# Side-chain recognition between a minibinder and a Thermocrinis DUF86 protein

Target, a DUF86 domain-containing protein from Thermocrinis: MSKKRKDWRLYLLDMLECIKRIENYVEGLSYEQFLMDDKTKDAVVRNIEIIGEAARNIPKEIQTRYSHIPWAEIISTRHVIAHDYFDLDYEIIWSIIVQDIPVLKRELELILKEINNQPSFDL

Starting minibinder, 85 residues: MRLDPSLSPAEKIAEILRVVEERFPEYVAKVEERLGGPVYDPEEAGPLGNMALFYVFSGIAREAPPEVREELKELLRVYRRSLEQ

The predicted pose of the binder on its target:
Amino acid sequence: MSKKRKDWRLYLLDMLECIKRIENYVEGLSYEQFLMDDKTKDAVVRNIEIIGEAARNIPKEIQTRYSHIPWAEIISTRHVIAHDYFDLDYEIIWSIIVQDIPVLKRELELILKEINNQPSFDL
Amino acid sequence: MRLDPSLSPAEKIAEILRVVEERFPEYVAKVEERLGGPVYDPEEAGPLGNMALFYVFSGIAREAPPEVREELKELLRVYRRSLEQ
Repeated sequence: MSKKRKDWRLYLLDMLECIKRIENYVEGLSYEQFLMDDKTKDAVVRNIEIIGEAARNIPKEIQTRYSHIPWAEIISTRHVIAHDYFDLDYEIIWSIIVQDIPVLKRELELILKEINNQPSFDL
Repeated sequence: MRLDPSLSPAEKIAEILRVVEERFPEYVAKVEERLGGPVYDPEEAGPLGNMALFYVFSGIAREAPPEVREELKELLRVYRRSLEQ
């Protein structure tokens, strides 16, 4: 039995909480409204970074079991603020919000459901 | 360039990543080494394709000269415009 299962499950819950916050922050906004709302942009970016940090703490064994989830890409989002690469960050961030976040939410919910249905699931 | 408006969002992302691989293979190879696999899979559009774009573009931009960064910006603008249709 792995002592990591309780700890990493909390990171999954952290990711889901951040997703729900992002959804709430952008509810009803167009991209243009998002671009003009500095507070919402900062809040979304912060929560995306937290999702990436939480994903980094998911054990490699779990990442391998759910390898259809692109963990390396998710983890890379923890550096959004730290990288001033170019102006396109908000175009990609908006596409992540609208297209990727709903998919990630469903995938994480499926993991939690599977774990709860298999008490012997342990790494 | 212009993306086929009939492509799904996932197919558009795959096409952008294919173009990036054709144009910047040495930079893409470094990203693929860290990823442990190809940045582009023509049979799998991949869930979370925009995070994949972010990962690849950020990885290239970190080491790329300004002219490569400008080409990446242009490709993202092409992608973005295709979603508005």

The site comprised two helical stretches of the target, around Glu73 to Val80 and Glu91 to Leu104, with loop residues including Pro70, Tyr85, Phe86 and Leu88. The binder faced it with helices 3 and 4 and the loop preceding helix 3. All structures and binding outcomes here are predictions, with no affinity measurements behind them.

Each variant was made from, and compared with, the current lead, initially the starting design. Mutated residues always belong to the binder.

## Arg69 to Val

Arg69, in helix 4, rested against target Phe86. With valine there, predicted affinity was about the same, and the lead was unchanged. The shorter side chain made no lasting target contact, suggesting that the original one contributed little.

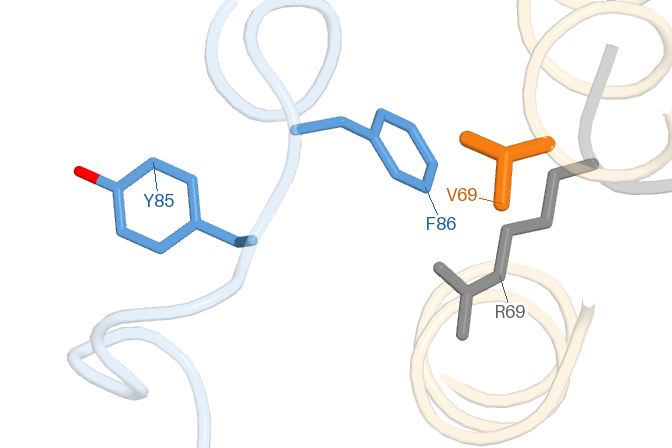
Arg69 to Val near target Tyr85 and Phe86, with the old side chain gray, the new one orange and target residues blue. Throughout, dashed lines are the polar contacts of just the one model drawn; only those that persist from model to model count as bonds in the text.

## Leu76 to Met

Leu76, in helix 4, lay against target Leu88 and Ile92. The methionine variant came out level in the prediction and was not kept. Met76 touched Ile92 but not Leu88, while binder Ser58 met target Val80. One flexible hydrophobic side chain apparently could stand in for another.

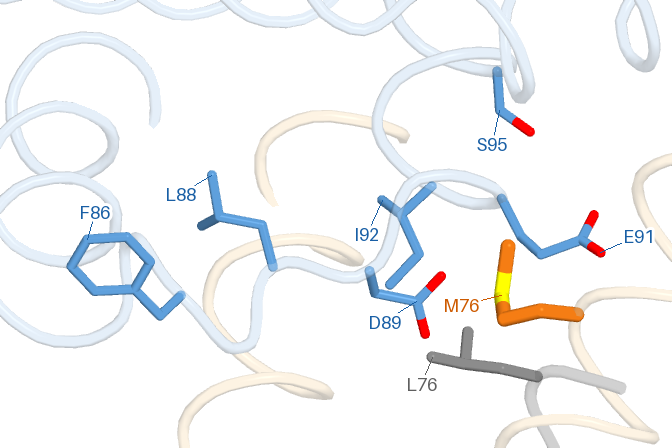
Leu76 to Met, with target residues including Phe86, Leu88 and Ile92.

## Lys73 to Glu

The binder's Lys73, also in helix 4, leaned on target Phe86. Reversing its charge lowered predicted affinity, and the mutation was dropped. No reliable pose emerged, but repulsion from the target's nearby Asp87 is a plausible cause.

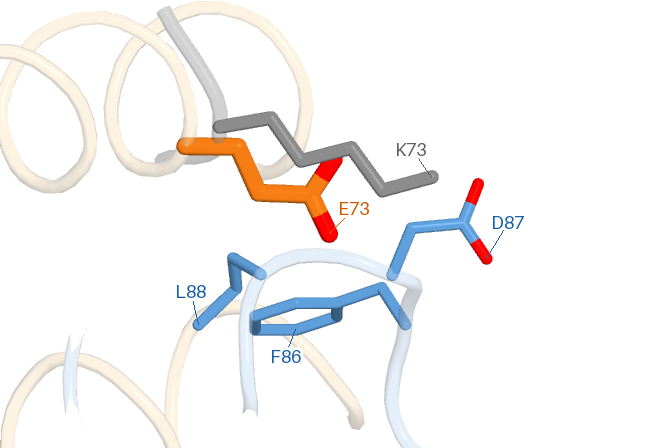
Lys73 to Glu, laid onto the earlier design's pose, with target Phe86, Asp87 and Leu88.

## Phe57 to Arg

Phe57, in helix 3, had no consistent target contact. The arginine variant came out behind in the prediction and was discarded. Its placement was uncertain, so contacts offer no explanation, although a charge may have disturbed the binder's own hydrophobic packing.

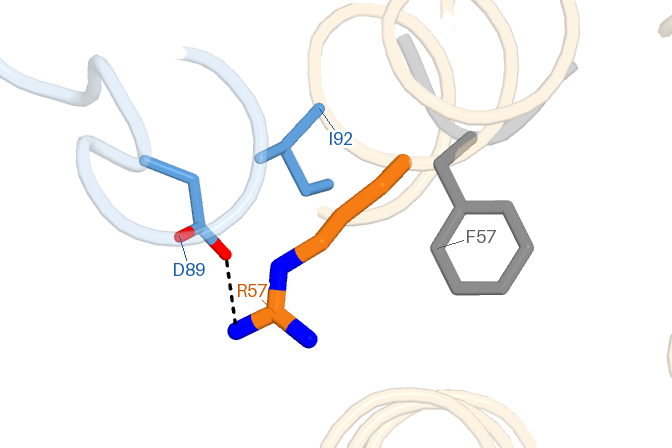
Phe57 to Arg, with target Asp89 and Ile92.

## Leu48 to Ser

From the loop before helix 3, Leu48 reached target Pro70, Asp100, Val103 and Leu104. Predicted affinity was lower with serine, and the resulting pose was unreliable. A small hydroxyl side chain probably could not cover this largely nonpolar patch. Leucine stayed.

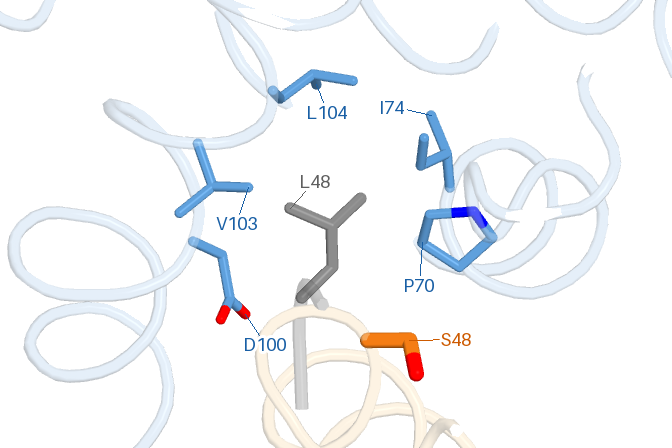
Leu48 to Ser, with target Pro70, Ile74, Asp100, Val103 and Leu104.

## Leu76 to Gln

Leu76, still against target Leu88 and Ile92, was next changed to glutamine. The prediction put this variant roughly even with the current lead, which was retained. The complex could not be modelled with confidence, however, so this was weak evidence that the position tolerates polarity.

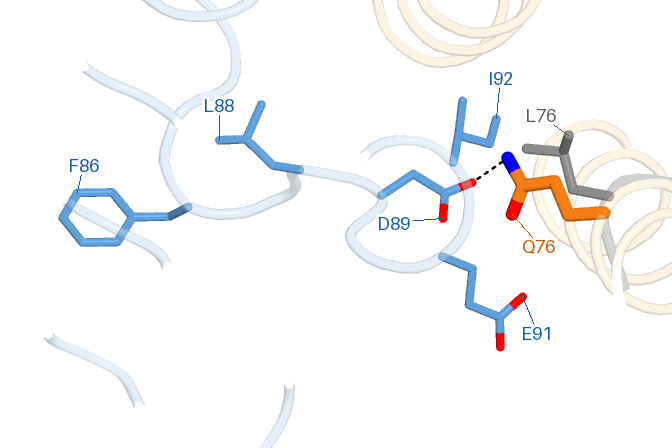
Leu76 to Gln, with target residues including Phe86, Leu88 and Ile92.

## Asn50 to Val and Ala52 to Val

Near the start of helix 3, Asn50 lay against target Ser95, Ile96 and Asp100, hydrogen bonding to Gln99 and Asp100, the latter also through its backbone. Ala52 only grazed target Glu73. The double mutant had higher predicted affinity and became the current lead.

Val50 gave up the side-chain hydrogen bonds but kept the same neighbors and the backbone bond, while Val52 met target Pro70 and Glu73. Binder Gly49 added a backbone bond to Asp100, and binder Pro47 and Phe57 reached target His68 and Phe86, respectively. Closer nonpolar packing may have outweighed the lost bonds, but neither mutation can be credited alone.

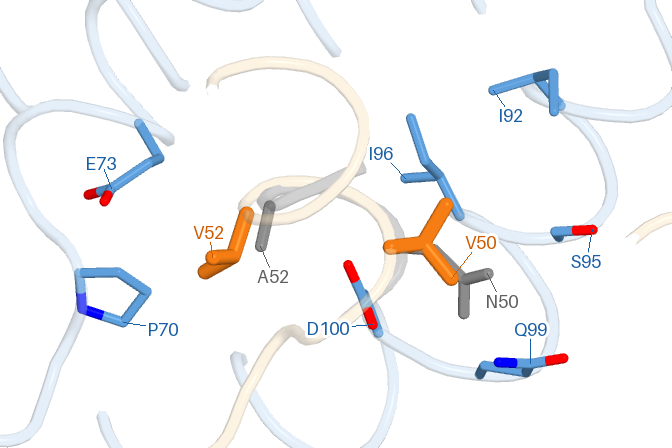
Asn50 to Val and Ala52 to Val, with target residues including Pro70, Glu73, Ile96, Gln99 and Asp100.

## Arg80 to Leu

In the current lead, Arg80 of helix 4 touched target Glu91 without a salt bridge. Leucine came out ahead in the prediction and was carried forward.

Leu80 kept that contact. Binder Phe54 and Arg69 gained contacts with target Phe86 and Tyr85, respectively, while binder Tyr79 lost its hydrogen bond to target Gln99. Leucine may have covered this surface at less cost than a long, charged side chain that must shed water.

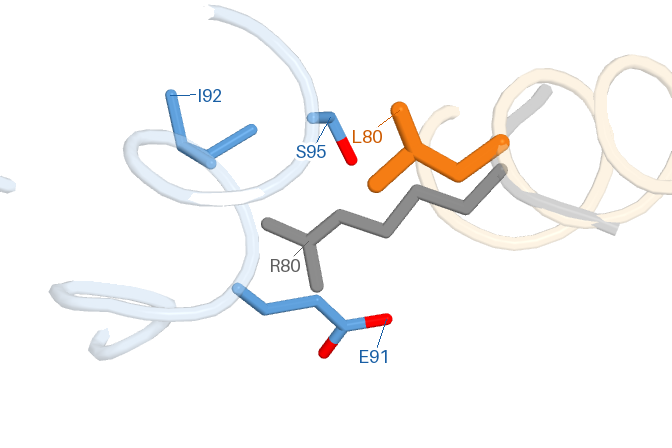
Arg80 to Leu, with the old binder laid onto the new pose, beside target Glu91, Ile92 and Ser95.

## Phe54 to Ile

Phe54, in helix 3, sat among the target's hydrophobic Val80, Ile81, Phe86 and Ile92. Isoleucine raised predicted affinity, giving a new lead.

Ile54 kept all of these but Ile81. Binder Arg69 formed a backbone hydrogen bond with target Tyr85, which binder Lys73 also reached, while binder Pro47, Val52 and Phe57 lost contacts. The smaller side chain may have let the helices settle more comfortably against the target.

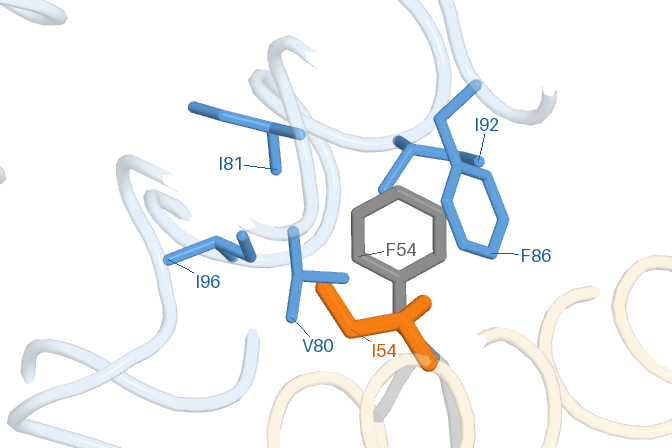
Phe54 to Ile, with target Val80, Ile81, Phe86, Ile92 and Ile96.

## Val50 to His

Val50 fitted against target Ser95, Ile96 and Asp100, with its backbone bonded to Asp100. Histidine fell far behind in the prediction and was rejected. No trustworthy pose was obtained. Since both asparagine and valine had been accommodated, the ring was probably too bulky for a spot where the backbone approaches so closely.

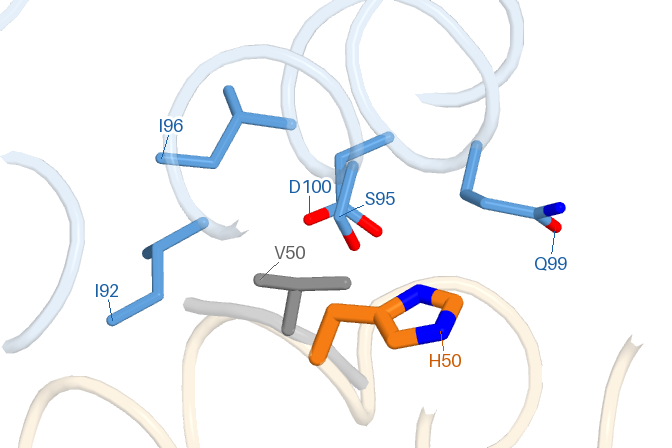
Val50 to His, with target Ile92, Ser95, Ile96, Gln99 and Asp100.

## Ser58 to Val

Ser58, in helix 3, touched target Val80. Predicted affinity dropped with valine, so serine remained.

Val58 reached target Tyr85 and Phe86 as well, and other contacts appeared, including a hydrogen bond from binder Arg62 to Tyr85. However, binder Ile54 lost Phe86, and Tyr85 lost its links to binder Arg69 and Lys73. The branched side chain may have nudged the target's aromatic loop into a less favorable fit.

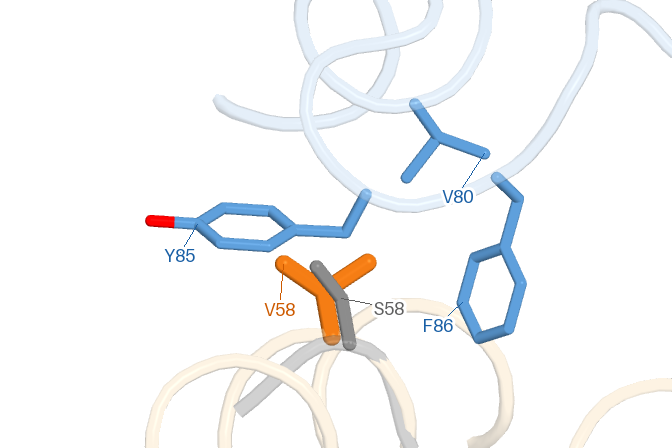
Ser58 to Val, with target Val80, Tyr85 and Phe86.

## Ile54 to Trp

Ile54 nestled against target Val80, Phe86 and Ile92. The tryptophan variant came out behind in the prediction and was set aside.

Trp54 additionally touched target Ile81, Ile93 and Ile96, but binder Met51 lost its packing on target Ile74 and Asp100, and the backbone bond from binder Arg69 to target Tyr85 disappeared. Together with the phenylalanine result, this suggests that large rings here compromised the fit elsewhere.

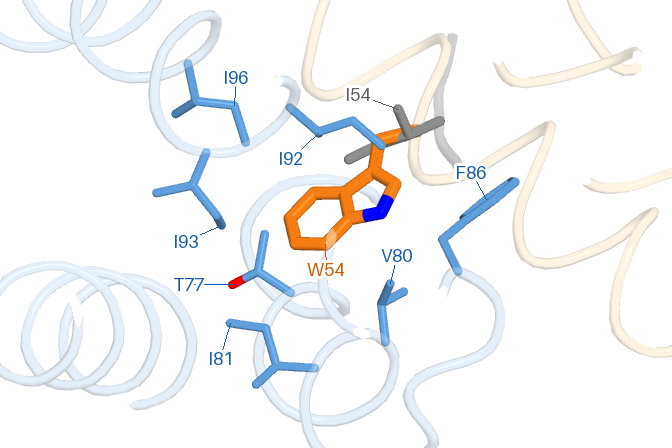
Ile54 to Trp, with target residues including Val80, Ile81, Phe86, Ile92 and Ile96.

## Gly59 to Gln

Gly59, within helix 3, made no sustained target contact. With glutamine, predicted affinity was higher, and this variant took over as the current lead.

Gln59 did not engage the target either, though binder Ile54 gained target Ile81. Glutamine favors helices much more than glycine does, so it may have steadied the binding helix.

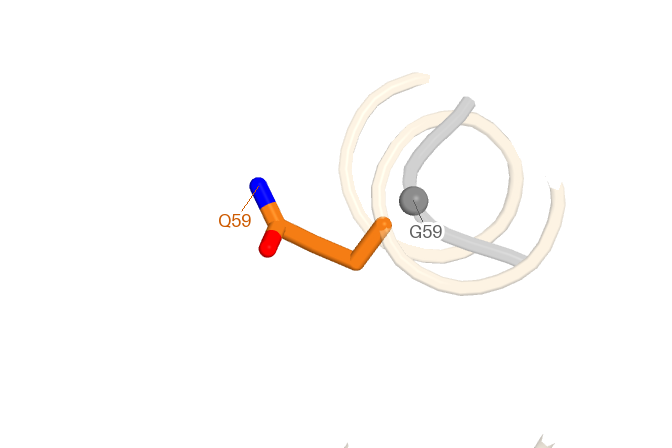
Gly59 to Gln, with no target residue close enough to be drawn.

## Pro38 to Arg and Tyr40 to Phe

These loop residues both lay off the interface. Changing them together left predicted affinity essentially unchanged, and neither mutation was kept. The new side chains also stayed clear of the target. Elsewhere, binder Pro9 replaced Leu83 against target Gln99 and binder Val52 regained target Glu73, with no evident net benefit.

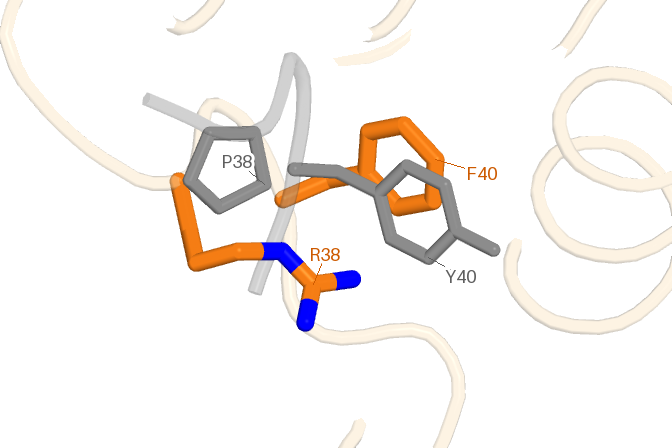
Pro38 to Arg and Tyr40 to Phe, with no target residue near enough to be drawn.

## Pro9 to His and Glu71 to Gln

Neither Pro9, in helix 1, nor Glu71, in helix 4, touched the target consistently. The pair came out about even in the prediction, leaving the lead in place. His9 met target Gln99 as binder Leu83 left it, perhaps an equal exchange. Gln71 made no stable contact, and binder Val52 again reached target Glu73.

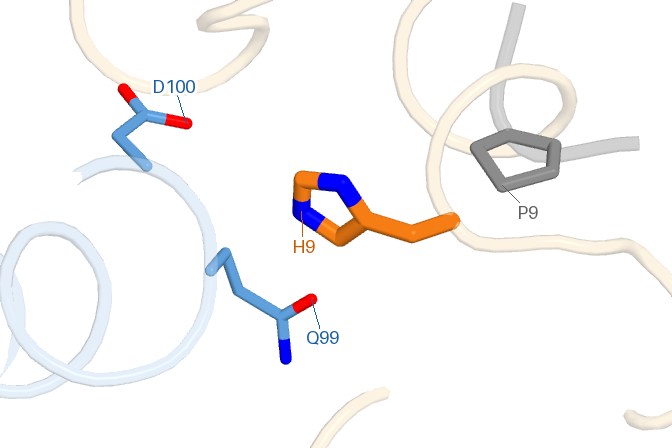
Pro9 to His, with target Gln99 and Asp100.

## Arg77 to Gln

Arg77, in helix 4, had no persistent target partner. Glutamine gave lower predicted affinity and was not adopted.

Gln77 touched target Leu88, and binder Ala61 and Leu72 reached target Phe86, while binder Ile54 lost target Ile81. These shifts do not readily explain the result. The arginine may have supplied longer-range attraction to the target's acidic Asp89 and Glu91.

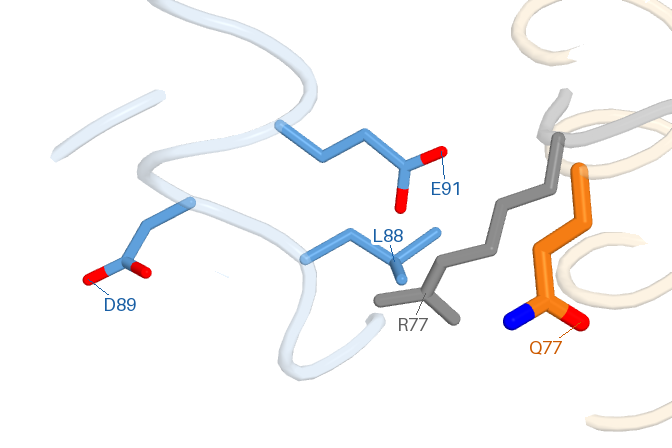
Arg77 to Gln, with target Leu88, Asp89 and Glu91.

## Glu84 to Gln

Glu84, near the end of helix 4, lacked a regular target contact. Neutralizing it made little difference to predicted affinity, and glutamate was retained. Gln84 only brushed target Tyr31 and Glu91, suggesting that charge mattered little at this edge.

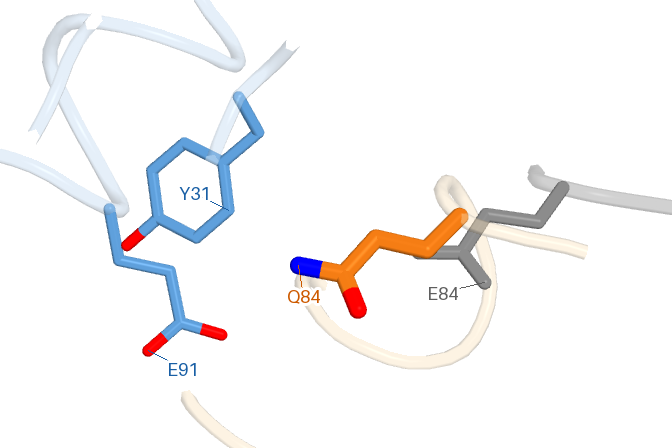
Glu84 to Gln, with target Tyr31 and Glu91.

## Ala61 to Tyr and Leu83 to Phe

Ala61, in helix 3, touched target Tyr85, and Leu83, in helix 4, touched target Gln99. The double mutant trailed the current lead in the prediction and was dropped.

Both rings kept those partners, and Tyr61 added target Asp84, but binder Ile54 lost target Ile81. Extra bulk may have disturbed the fit, though the responsible mutation could not be identified.

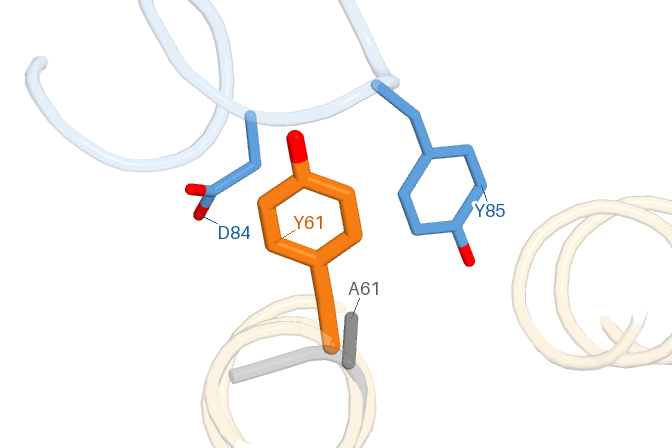
Ala61 to Tyr, with target Asp84 and Tyr85.

## Pro9 to His and Pro65 to Gly

Pro9, in helix 1, and Pro65, in the loop between helices 3 and 4, both lacked steady contact with the target. This variant came out ahead in the prediction, and both mutations were kept.

His9 again replaced binder Leu83 at target Gln99, while Gly65 stayed off the interface. Binder Pro47, Val52 and Arg62 gained target His68, Glu73 and Tyr85, respectively, and binder Ile54 lost target Ile81. Because His9 had brought no gain alongside Gln71, a more flexible loop is a tempting explanation, but neither mutation was tested alone.

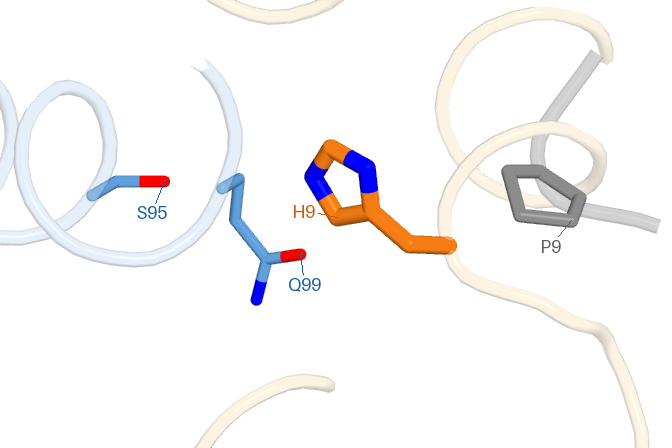
Pro9 to His, with target Ser95 and Gln99.

## The resulting design

That variant was the best overall: MRLDPSLSHAEKIAEILRVVEERFPEYVAKVEERLGGPVYDPEEAGPLGVMVLIYVFSQIAREAGPEVREELKELLRVYLRSLEQ

It carried Pro9 to His, Asn50 to Val, Ala52 to Val, Phe54 to Ile, Gly59 to Gln, Pro65 to Gly and Arg80 to Leu. Its predicted affinity was far higher than that of the starting design, and its interface was modelled with confidence.

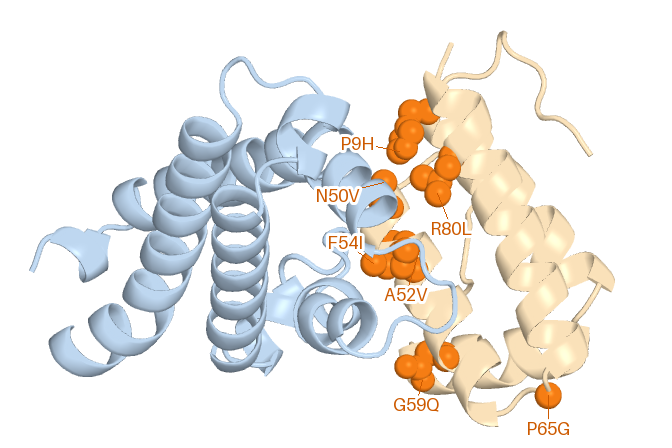
The final complex, with the target pale blue, the binder pale orange and side chains that differ from the start as orange spheres.

## What the target wants from a binder

The predictions favored a hydrophobic anchor, binder Leu48, against target Pro70, Ile74, Val103 and Leu104, followed by backbone hydrogen bonds from binder residues 49 to 51 to target Asp100. Compact valines at 50 and 52 were favored as a pair. Along the same helix, binder Met51 and Tyr55 covered target Ile74, Glu73 and Ser76, while target Val80 was best met by a medium aliphatic residue at 54 and a small serine at 58.

On helix 4, the predictions favored leucine at 80 and accepted leucine or methionine at 76, facing the surface around target Ile92. They also favored keeping binder Lys73, which ended in a salt bridge with target Asp87, and Arg77 near the same acidic region. Away from direct contact, helix-friendly glutamine was preferred to glycine at 59.

The changes to avoid, by these predictions, were histidine at 50 above all, then serine at 48, large rings at 54, arginine at 57, valine at 58, aromatics together at 61 and 83, and loss of the positive charge at 73 or 77. A side chain that touched more of the target was often less favored than one that left its neighbors well seated.